Engineer: The site is a patch of largely apolar helices bordered by loops with polar backbone and scattered charges. How does a nanobody cover the greasy part while satisfying the polar groups? The target is a transglutaminase domain-containing protein from Lachnospiraceae.

Target sequence: MVPGFSGDMEEVNAFARYVYQNYDYTGRLLLSYLPSNVQGQYILQVRLDNPGEIYRMQEAVESELIRFSRTLDGMAERDKVIAINGWIAANAVYDTTLEKSSCYSNIMEGTSTCNGYARAFLALCSYSGIICENVRGYTDGKLHMWNRVKLGDGWEYVDVTWNSMAGSDRWLLVLEARMRMDHVW

Starting nanobody: QVQLVESGGGLVQAGGSLRLSCAASGRSISTYKMAWFRQAPGKEREFVAAVSTKGRTGYADSVKGRFTISRDNAKNTVFLQMNSLKPEDTAVYYCAALSFRLYGGSPNVERYWGQGTQVTVSS

Computed backbone of the complex, before any changes:
């Protein structure tokens, strides 16, 4: 039996978020919460239904993320963000089947939901040394996910999904007040 | 450096079909995401459909199941097959090409638009 991470519910939730953010580029990780033999403690298990395929997919997307990020070396951070937004927006289309939500599907297959766009953007920022977060909220009453980046002492917002669909950069590095005009969180 | 020319628009009765073509010149579309947008009088331009360089397609909810985008890179042409047309589909339809490039280490998003073709759906 493969040992899992254990802790109280808050600790396992924190570890689950860490795993999703840092190790789930493929969207193929299966997470299970199991009670331990210690009351109030839980075990977080990560399972792979096809480890060989998942490892190959992870390596492939990581290689592409690294390759593009290295082309940005030497740029100012703001220019790197502009490049990351532009590259993702030019290479992917929104998945209207709502089945493709991973960084892998966005980067390697050219299609994803807003989750895949935000995850791809976060991953590229990470490889490019830019502090970035996913932001989850609502647009027109529908669940949506986008990003914010820390440039200097401030946060600026990016919605690559909407930029890609609009064919413009209307939601690139906008201040919070502007973002809240059409995004709720 | 990319010129896009739409054709195939016209007048059609509700329930009918129409096929739009977008002929590209100047560069191969193989490295471009291709899309269709439309604009009705007094309204903002809205997204209709897109196809990635890898052939993945996406559609606006209002046209899903009725419209099909496709690309023929060998002919440097993009198509929009429009079936079960409704009066609400009346608009000028624009072809667009999108690519990302670095010029001297500076990011550049190339966006090219056609002149548009009118589609009118009568009730």
């Amino acid at each position: 039996m493969v040992p899992g991470f254990s802790g109280d519910m808050e600790e396992v939730n924190a570890f689950a978020r860490y795993v999703y953010q840092n190790y789930d580029y493929t969207g193929r990780l299966l997470l299970s919460y199991l009670p331990s033999n210690v009351q109030g403690q839980y075990i977080l298990q990560v399972r792979l239904d096809n480890p060989g395929e998942i490892y190959r997919m992870q390596e492939a997307v990581e290689s592409e993320l690294i390759r593009f990020s290295r082309t940005l070396d030497g740029m100012a951070e703001r220019d790197k963000v502009i490049a990351i937004n532009g590259w993702i927006a030019a290479n992917a289309v929104y998945d209207t089947t709502l089945e493709k939500s991973s960084c892998y599907s966005n980067i390697m297959e050219g299609t994803s939901t807003c989750n895949g766009y935000a995850r791809a953007f976060l991953a590229l920022c990470s490889y490019s040394g830019i502090i970035c977060e996913n932001v989850r909220g609502y647009t027109d009453g529908k669940l949506h996910m986008w990003n914010r980046v820390k440039l200097g002492d401030g946060w600026e917002y990016v919605d690559v999904t909407w930029n890609s669909m609009a064919g413009s950069d209307r939601w690139l590095l906008v201040l919070e007040a502007r973002m809240r005009m059409d995004h709720v969180w | 450096q990319v010129q896009l020319v739409e054709s195939g628009g016209g007048l059609v009765q509700a329930g009918g079909s129409l096929r739009l073509s977008c002929a590209a010149s100047g560069r191969s579309i193989s490295t471009y995401k291709m899309a269709w947008f439309r604009q009705a009088p007094g309204k903002e331009r809205e997204f209709v459909a897109a196809v990635s360089t890898k052939g993945r397609t996406g559609y606006a909810d209002s046209v899903k199941g009725r419209f099909t985008i496709s690309r023929d890179n060998a002919k440097n042409t993009v198509f929009l097959q429009m079936n079960s047309l409704k009066p609400e589909d009346t608009a000028v339809y624009y072809c667009a090409a999108l690519s990302f490039r670095l010029y001297g280490g500076s990011p550049n998003v190339e966006r090219y638009w056609g002149q548009g073709t009118q589609v009118t759906v009568s009730s």

Analyst: The structures here are models, and every effect on binding is a prediction, not a measurement. Numbering runs sequentially along each chain, without an antibody scheme. Mutations are always in the binder, and the baseline is the best design so far.

Engineer: Take K33L+R56Y. In CDR1, K33 hydrogen-bonds to target S164 and the backbone of A89 and A92, and rests against A90 and V93. In CDR2, R56 touches target G110 and T111, near the like-charged K100. Gain, loss or neutral?

Analyst: A large predicted loss, with no reliable bound structure. Leucine cannot donate lysine's hydrogen bonds, a plausible cause, though the tyrosine may contribute.

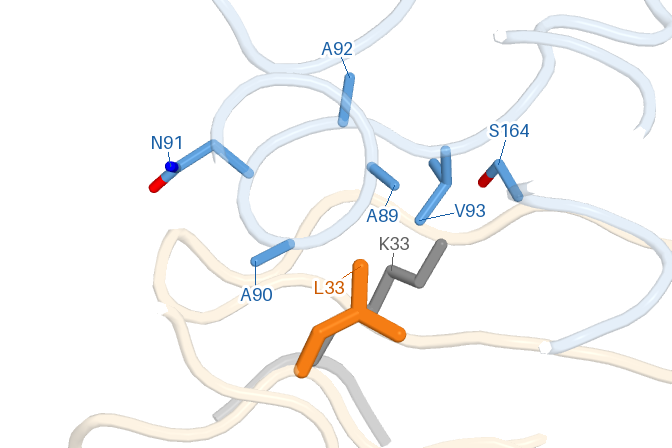
K33L near target A89, A92 and S164, with the old side chain gray, the new one orange and target residues blue. Throughout, dashed lines are the polar contacts of just the one model drawn; some don't hold up in repeat predictions, and the text doesn't count them.

Engineer: Does R56T+S99T disrupt association? R56 sits as before, and S99 in CDR3 grazes target A90.

Analyst: No, association is predicted to improve, and this becomes the baseline. T56 hydrogen-bonds to the target's G110 backbone and keeps T111, while T99 still only grazes A90. The new bond or relief of charge repulsion may help, but neither mutation is isolated.

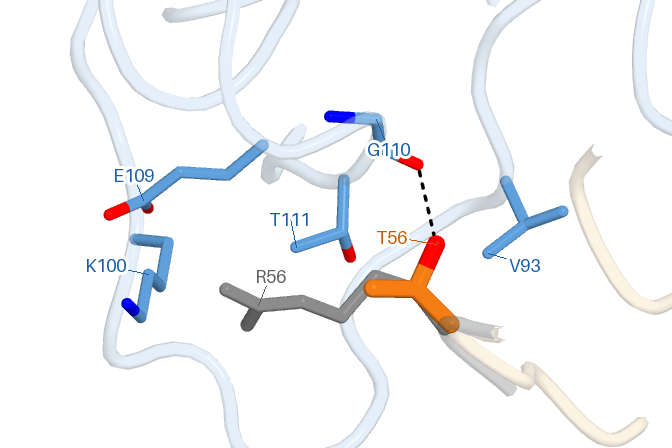
R56T beside target K100, G110 and T111.

Engineer: S52 in CDR2 lightly brushes target N91, V93 and G110. Would S52Y disrupt binding?

Analyst: Yes, severely in the prediction, and no convincing complex forms. The ring is probably too large for the space among those residues.

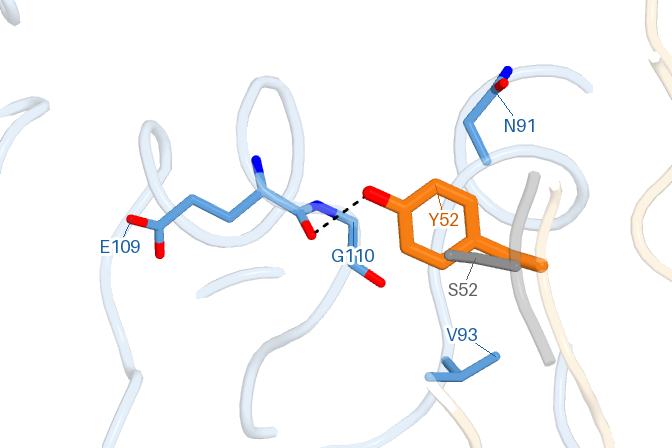
S52Y near target N91, V93 and G110.

Engineer: In CDR3, L98 just reaches target A90, and V109 lies against G86. Which way does L98S+V109N shift affinity?

Analyst: Downward; affinity likely drops. N109 hydrogen-bonds to target D169, but S98 has no stable contact. CDR2 gains a contact with target V93 while losing M108, E109 and the G110 bond. The new polar contact may not repay the lost apolar cover.

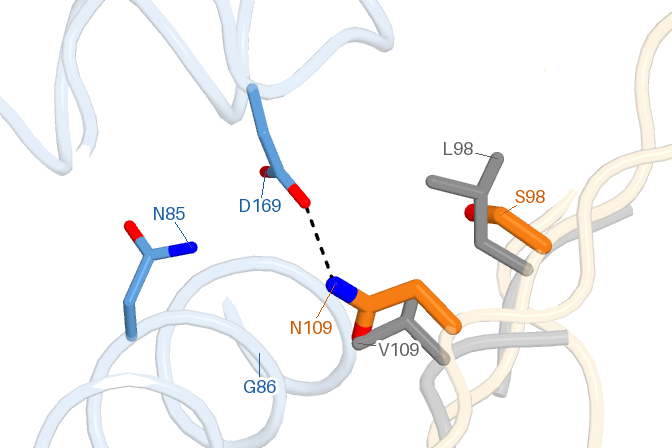
V109N and L98S, with target N85, G86 and D169.

Engineer: Assume L98G+R111Y. L98 skims target A90. R111 in CDR3 forms a salt bridge with target D169, bonds to the G167 backbone and touches S168. Is binding predicted to drop?

Analyst: Yes, steeply, with no credible docking. Tyrosine cannot supply the charge and glycine may loosen the loop, so either could be responsible.

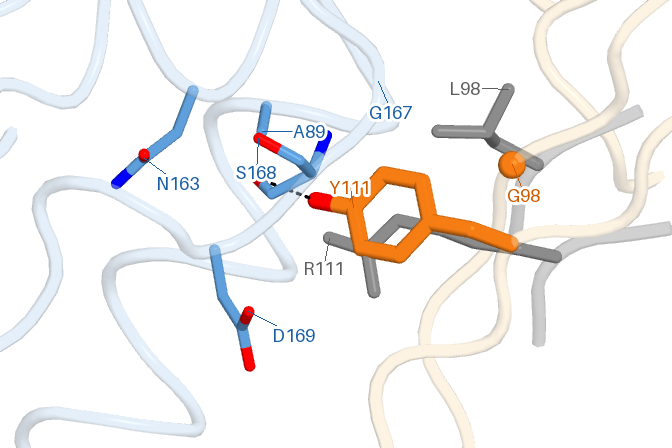
R111Y and L98G, with target A89, G167, S168 and D169.

Engineer: Y59 in CDR2 hardly reaches target T96. Is Y59H worse at binding than the baseline?

Analyst: No, it is predicted to be about equivalent, and the baseline stays. Histidine makes the same marginal contact, suggesting little depends on which ring sits here.

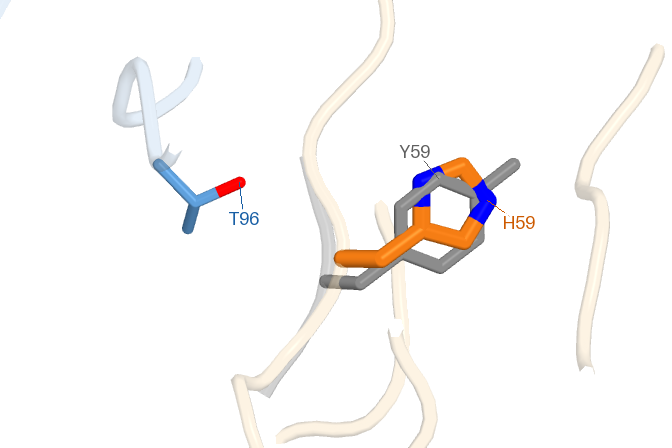
Y59H beside target T96.

Engineer: Classify T56R+P107F as gain, loss or neutral. T56 bonds to the target's G110 backbone and touches T111. P107 in CDR3 rests on target M75, I82 and A83.

Analyst: A predicted gain, and both mutations carry forward. F107 keeps those partners and adds target D79. R56 bonds to the target's E109 backbone and contacts E109 and T111. Binder L98 picks up A89, while A50 and K54 lose contacts. The ring plausibly covers the helix better, though the pair shares the credit. Arginine's return also cautions against blaming its charge earlier.

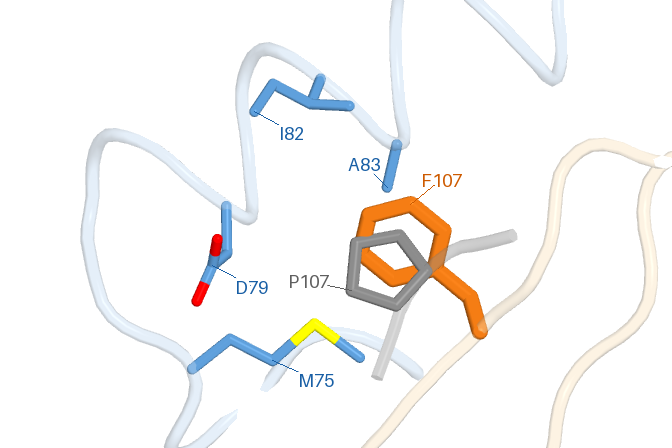
P107F against target M75, D79, I82 and A83.

Engineer: S52 still only skirts target N91, V93 and G110. Does S52N disrupt association?

Analyst: No, the models favor it, and it joins the baseline. N52 hydrogen-bonds to the backbone of both N91 and G110 and lies against V93. Its amide seems long enough to bridge a gap that serine leaves open, without tyrosine's bulk.

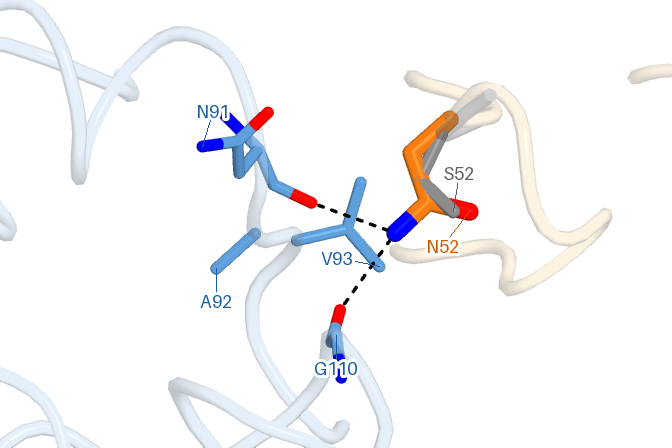
S52N among target N91, A92, V93 and G110.

Engineer: Would K54R+F107L disrupt binding? K54 in CDR2 brushes target M108, E109 and G110, and F107 covers M75, D79, I82 and A83.

Analyst: Yes, predicted binding falls sharply. R54 hydrogen-bonds to target N91 and the I107 backbone, but L107 loses I82. Leucine may cover too little, or arginine may unsettle CDR2 despite its new bonds.

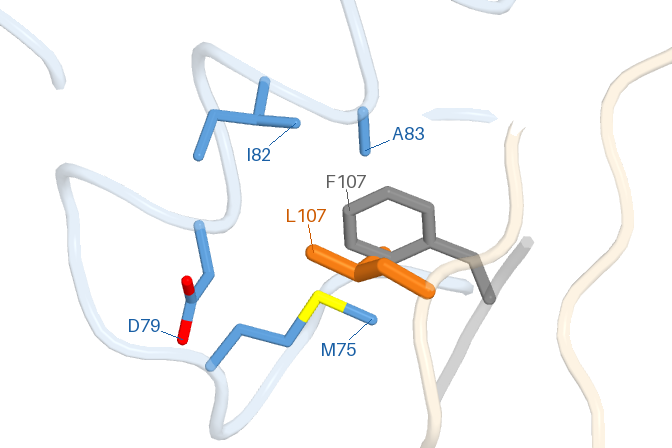
F107L against target M75, D79, I82 and A83.

Engineer: V109 sits on target G86, and R111 pairs with D169. Predict the direction for V109G+R111N.

Analyst: Far downward in computed affinity. N111 bonds to the target's G167 backbone, but the salt bridge is gone and G109 makes no lasting contact. Binder F107 gains G86, while L98 loses A89 and A90 and L102 loses T71. That suggests CDR3 shifts when both supports go.

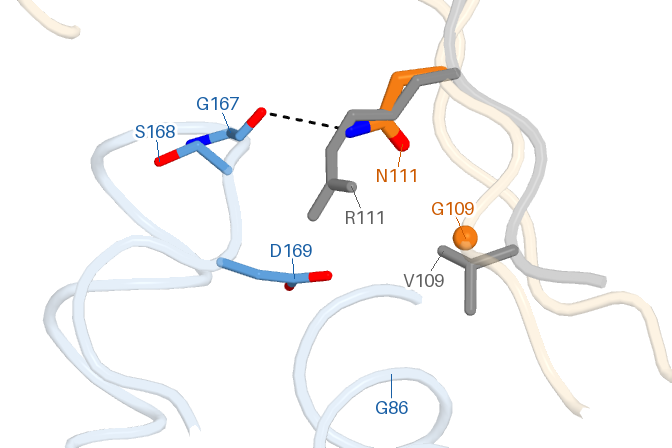
R111N and V109G, with target G86, G167, S168 and D169.

Engineer: Suppose K33M+K54R. K33 still bonds to target A89, A92 and S164, and K54 is only just in reach of M108, E109 and G110. Does predicted binding drop?

Analyst: Yes, heavily, and no dependable pose emerges. Methionine approximates lysine's shape but lacks its ammonium group, which may be decisive. However, K54R also appears in an earlier large loss, so the blame stays uncertain.

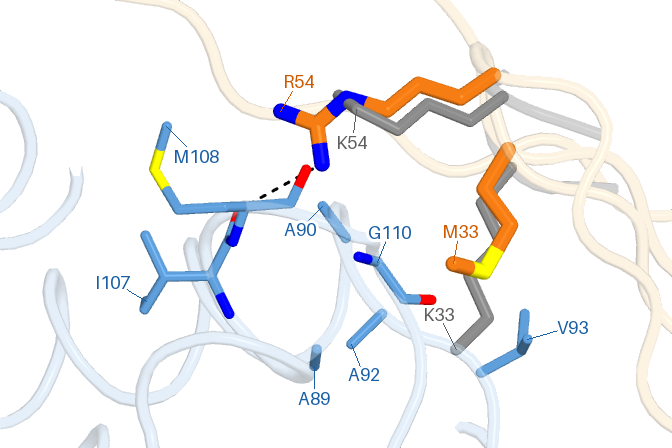
K33M and K54R, with target A89, A92, V93, M108 and G110.

Engineer: R56 bonds to the target's E109 backbone and touches T111. Is R56Q worse than the baseline?

Analyst: No, it is modelled as roughly equal, so arginine stays. Glutamine keeps both contacts, implying that a positive charge is unnecessary here.

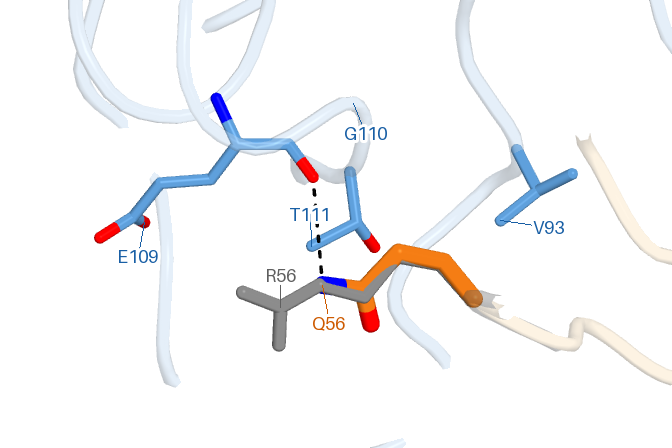
R56Q beside target E109, G110 and T111.

Engineer: How would you label A50Y+F107H? A50 in CDR2 grazes target V93, and F107 spans M75, D79, I82 and A83.

Analyst: A large predicted loss. Y50 presses on V93 and bonds to the target's Y94 backbone, and binder K54 regains E109. But H107 has no persistent contact, and binder F37 and L98 lose G167 and A89. Histidine may be too polar for its patch, or tyrosine's bulk may displace the binder.

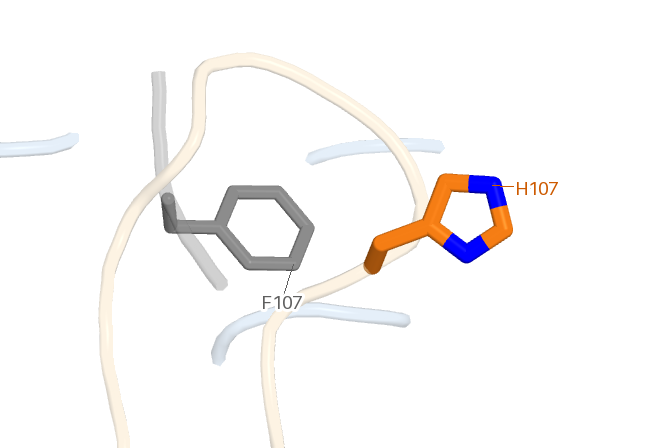
F107H, with the old binder laid onto the new pose and no target residue close enough to draw.

Engineer: Does R56P+F100L disrupt association? R56 has its target E109 bond and T111 contact. F100 in CDR3 nestles against target F68, A83, G86 and W87.

Analyst: Yes, association is expected to weaken greatly. P56 keeps only T111, and L100 keeps only F68 and W87. A lost hydrogen bond, proline's backbone constraint and poorer filling of the aromatic patch could all contribute.

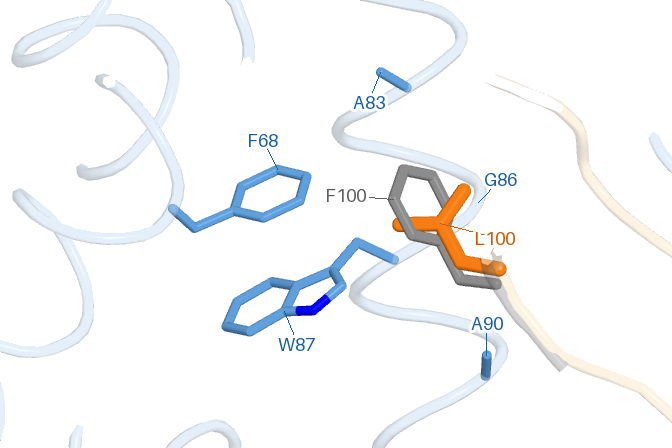
F100L among target F68, A83, G86 and W87.

Engineer: Would K33R+S106I disrupt binding? K33 has its bonds to target A89, A92 and S164, and S106 in CDR3 skims M75.

Analyst: Yes, badly in the prediction, leaving no trustworthy complex. Arginine keeps the charge, but its broad, flat tip may not fit where lysine's compact one does. Isoleucine could also disturb CDR3.

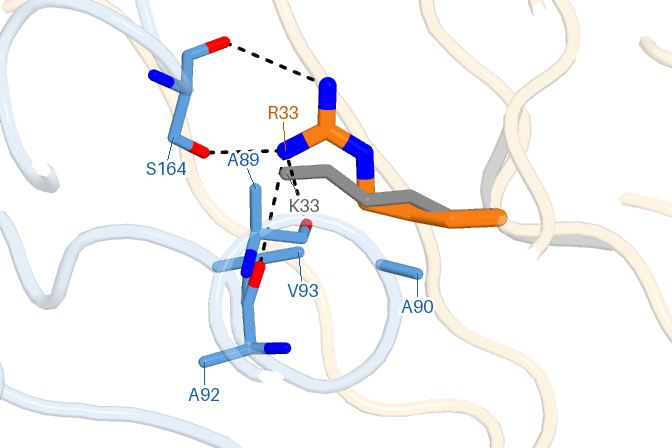
K33R near target A89, A92 and S164.

Engineer: Which design comes out best, and what does this target want?

Analyst: The best is S52N+S99T+P107F, with position 56 back at arginine. It is predicted to bind far better than the start, through a confidently modelled interface.

Final nanobody: QVQLVESGGGLVQAGGSLRLSCAASGRSISTYKMAWFRQAPGKEREFVAAVNTKGRTGYADSVKGRFTISRDNAKNTVFLQMNSLKPEDTAVYYCAALTFRLYGGSFNVERYWGQGTQVTVSS

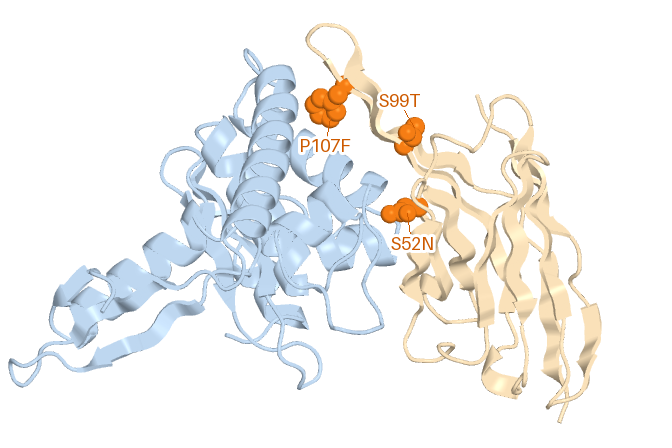
The final complex, with the target pale blue, the binder pale orange and side chains that differ from the start as orange spheres.

Analyst: The predictions favor apolar cover on the helices, with binder F100 against target F68 and W87, and F107 across M75, I82 and A83. Binder L98, L102 and V109 extend that cover, and framework F37 and F47 meet target M165.

They also favor well-sized hydrogen-bond donors facing the target's backbone: lysine at binder position 33, asparagine at 52, and arginine or glutamine at 56. Binder R111 and E44 form salt bridges with target D169 and R170, while position 59 accepts tyrosine or histidine.

They argue against tyrosine's bulk at 52. They also disfavor replacing K33 or R111, shrinking either CDR3 phenylalanine, or stripping the apolar side chains from 98 and 109, although that evidence comes entirely from paired mutations.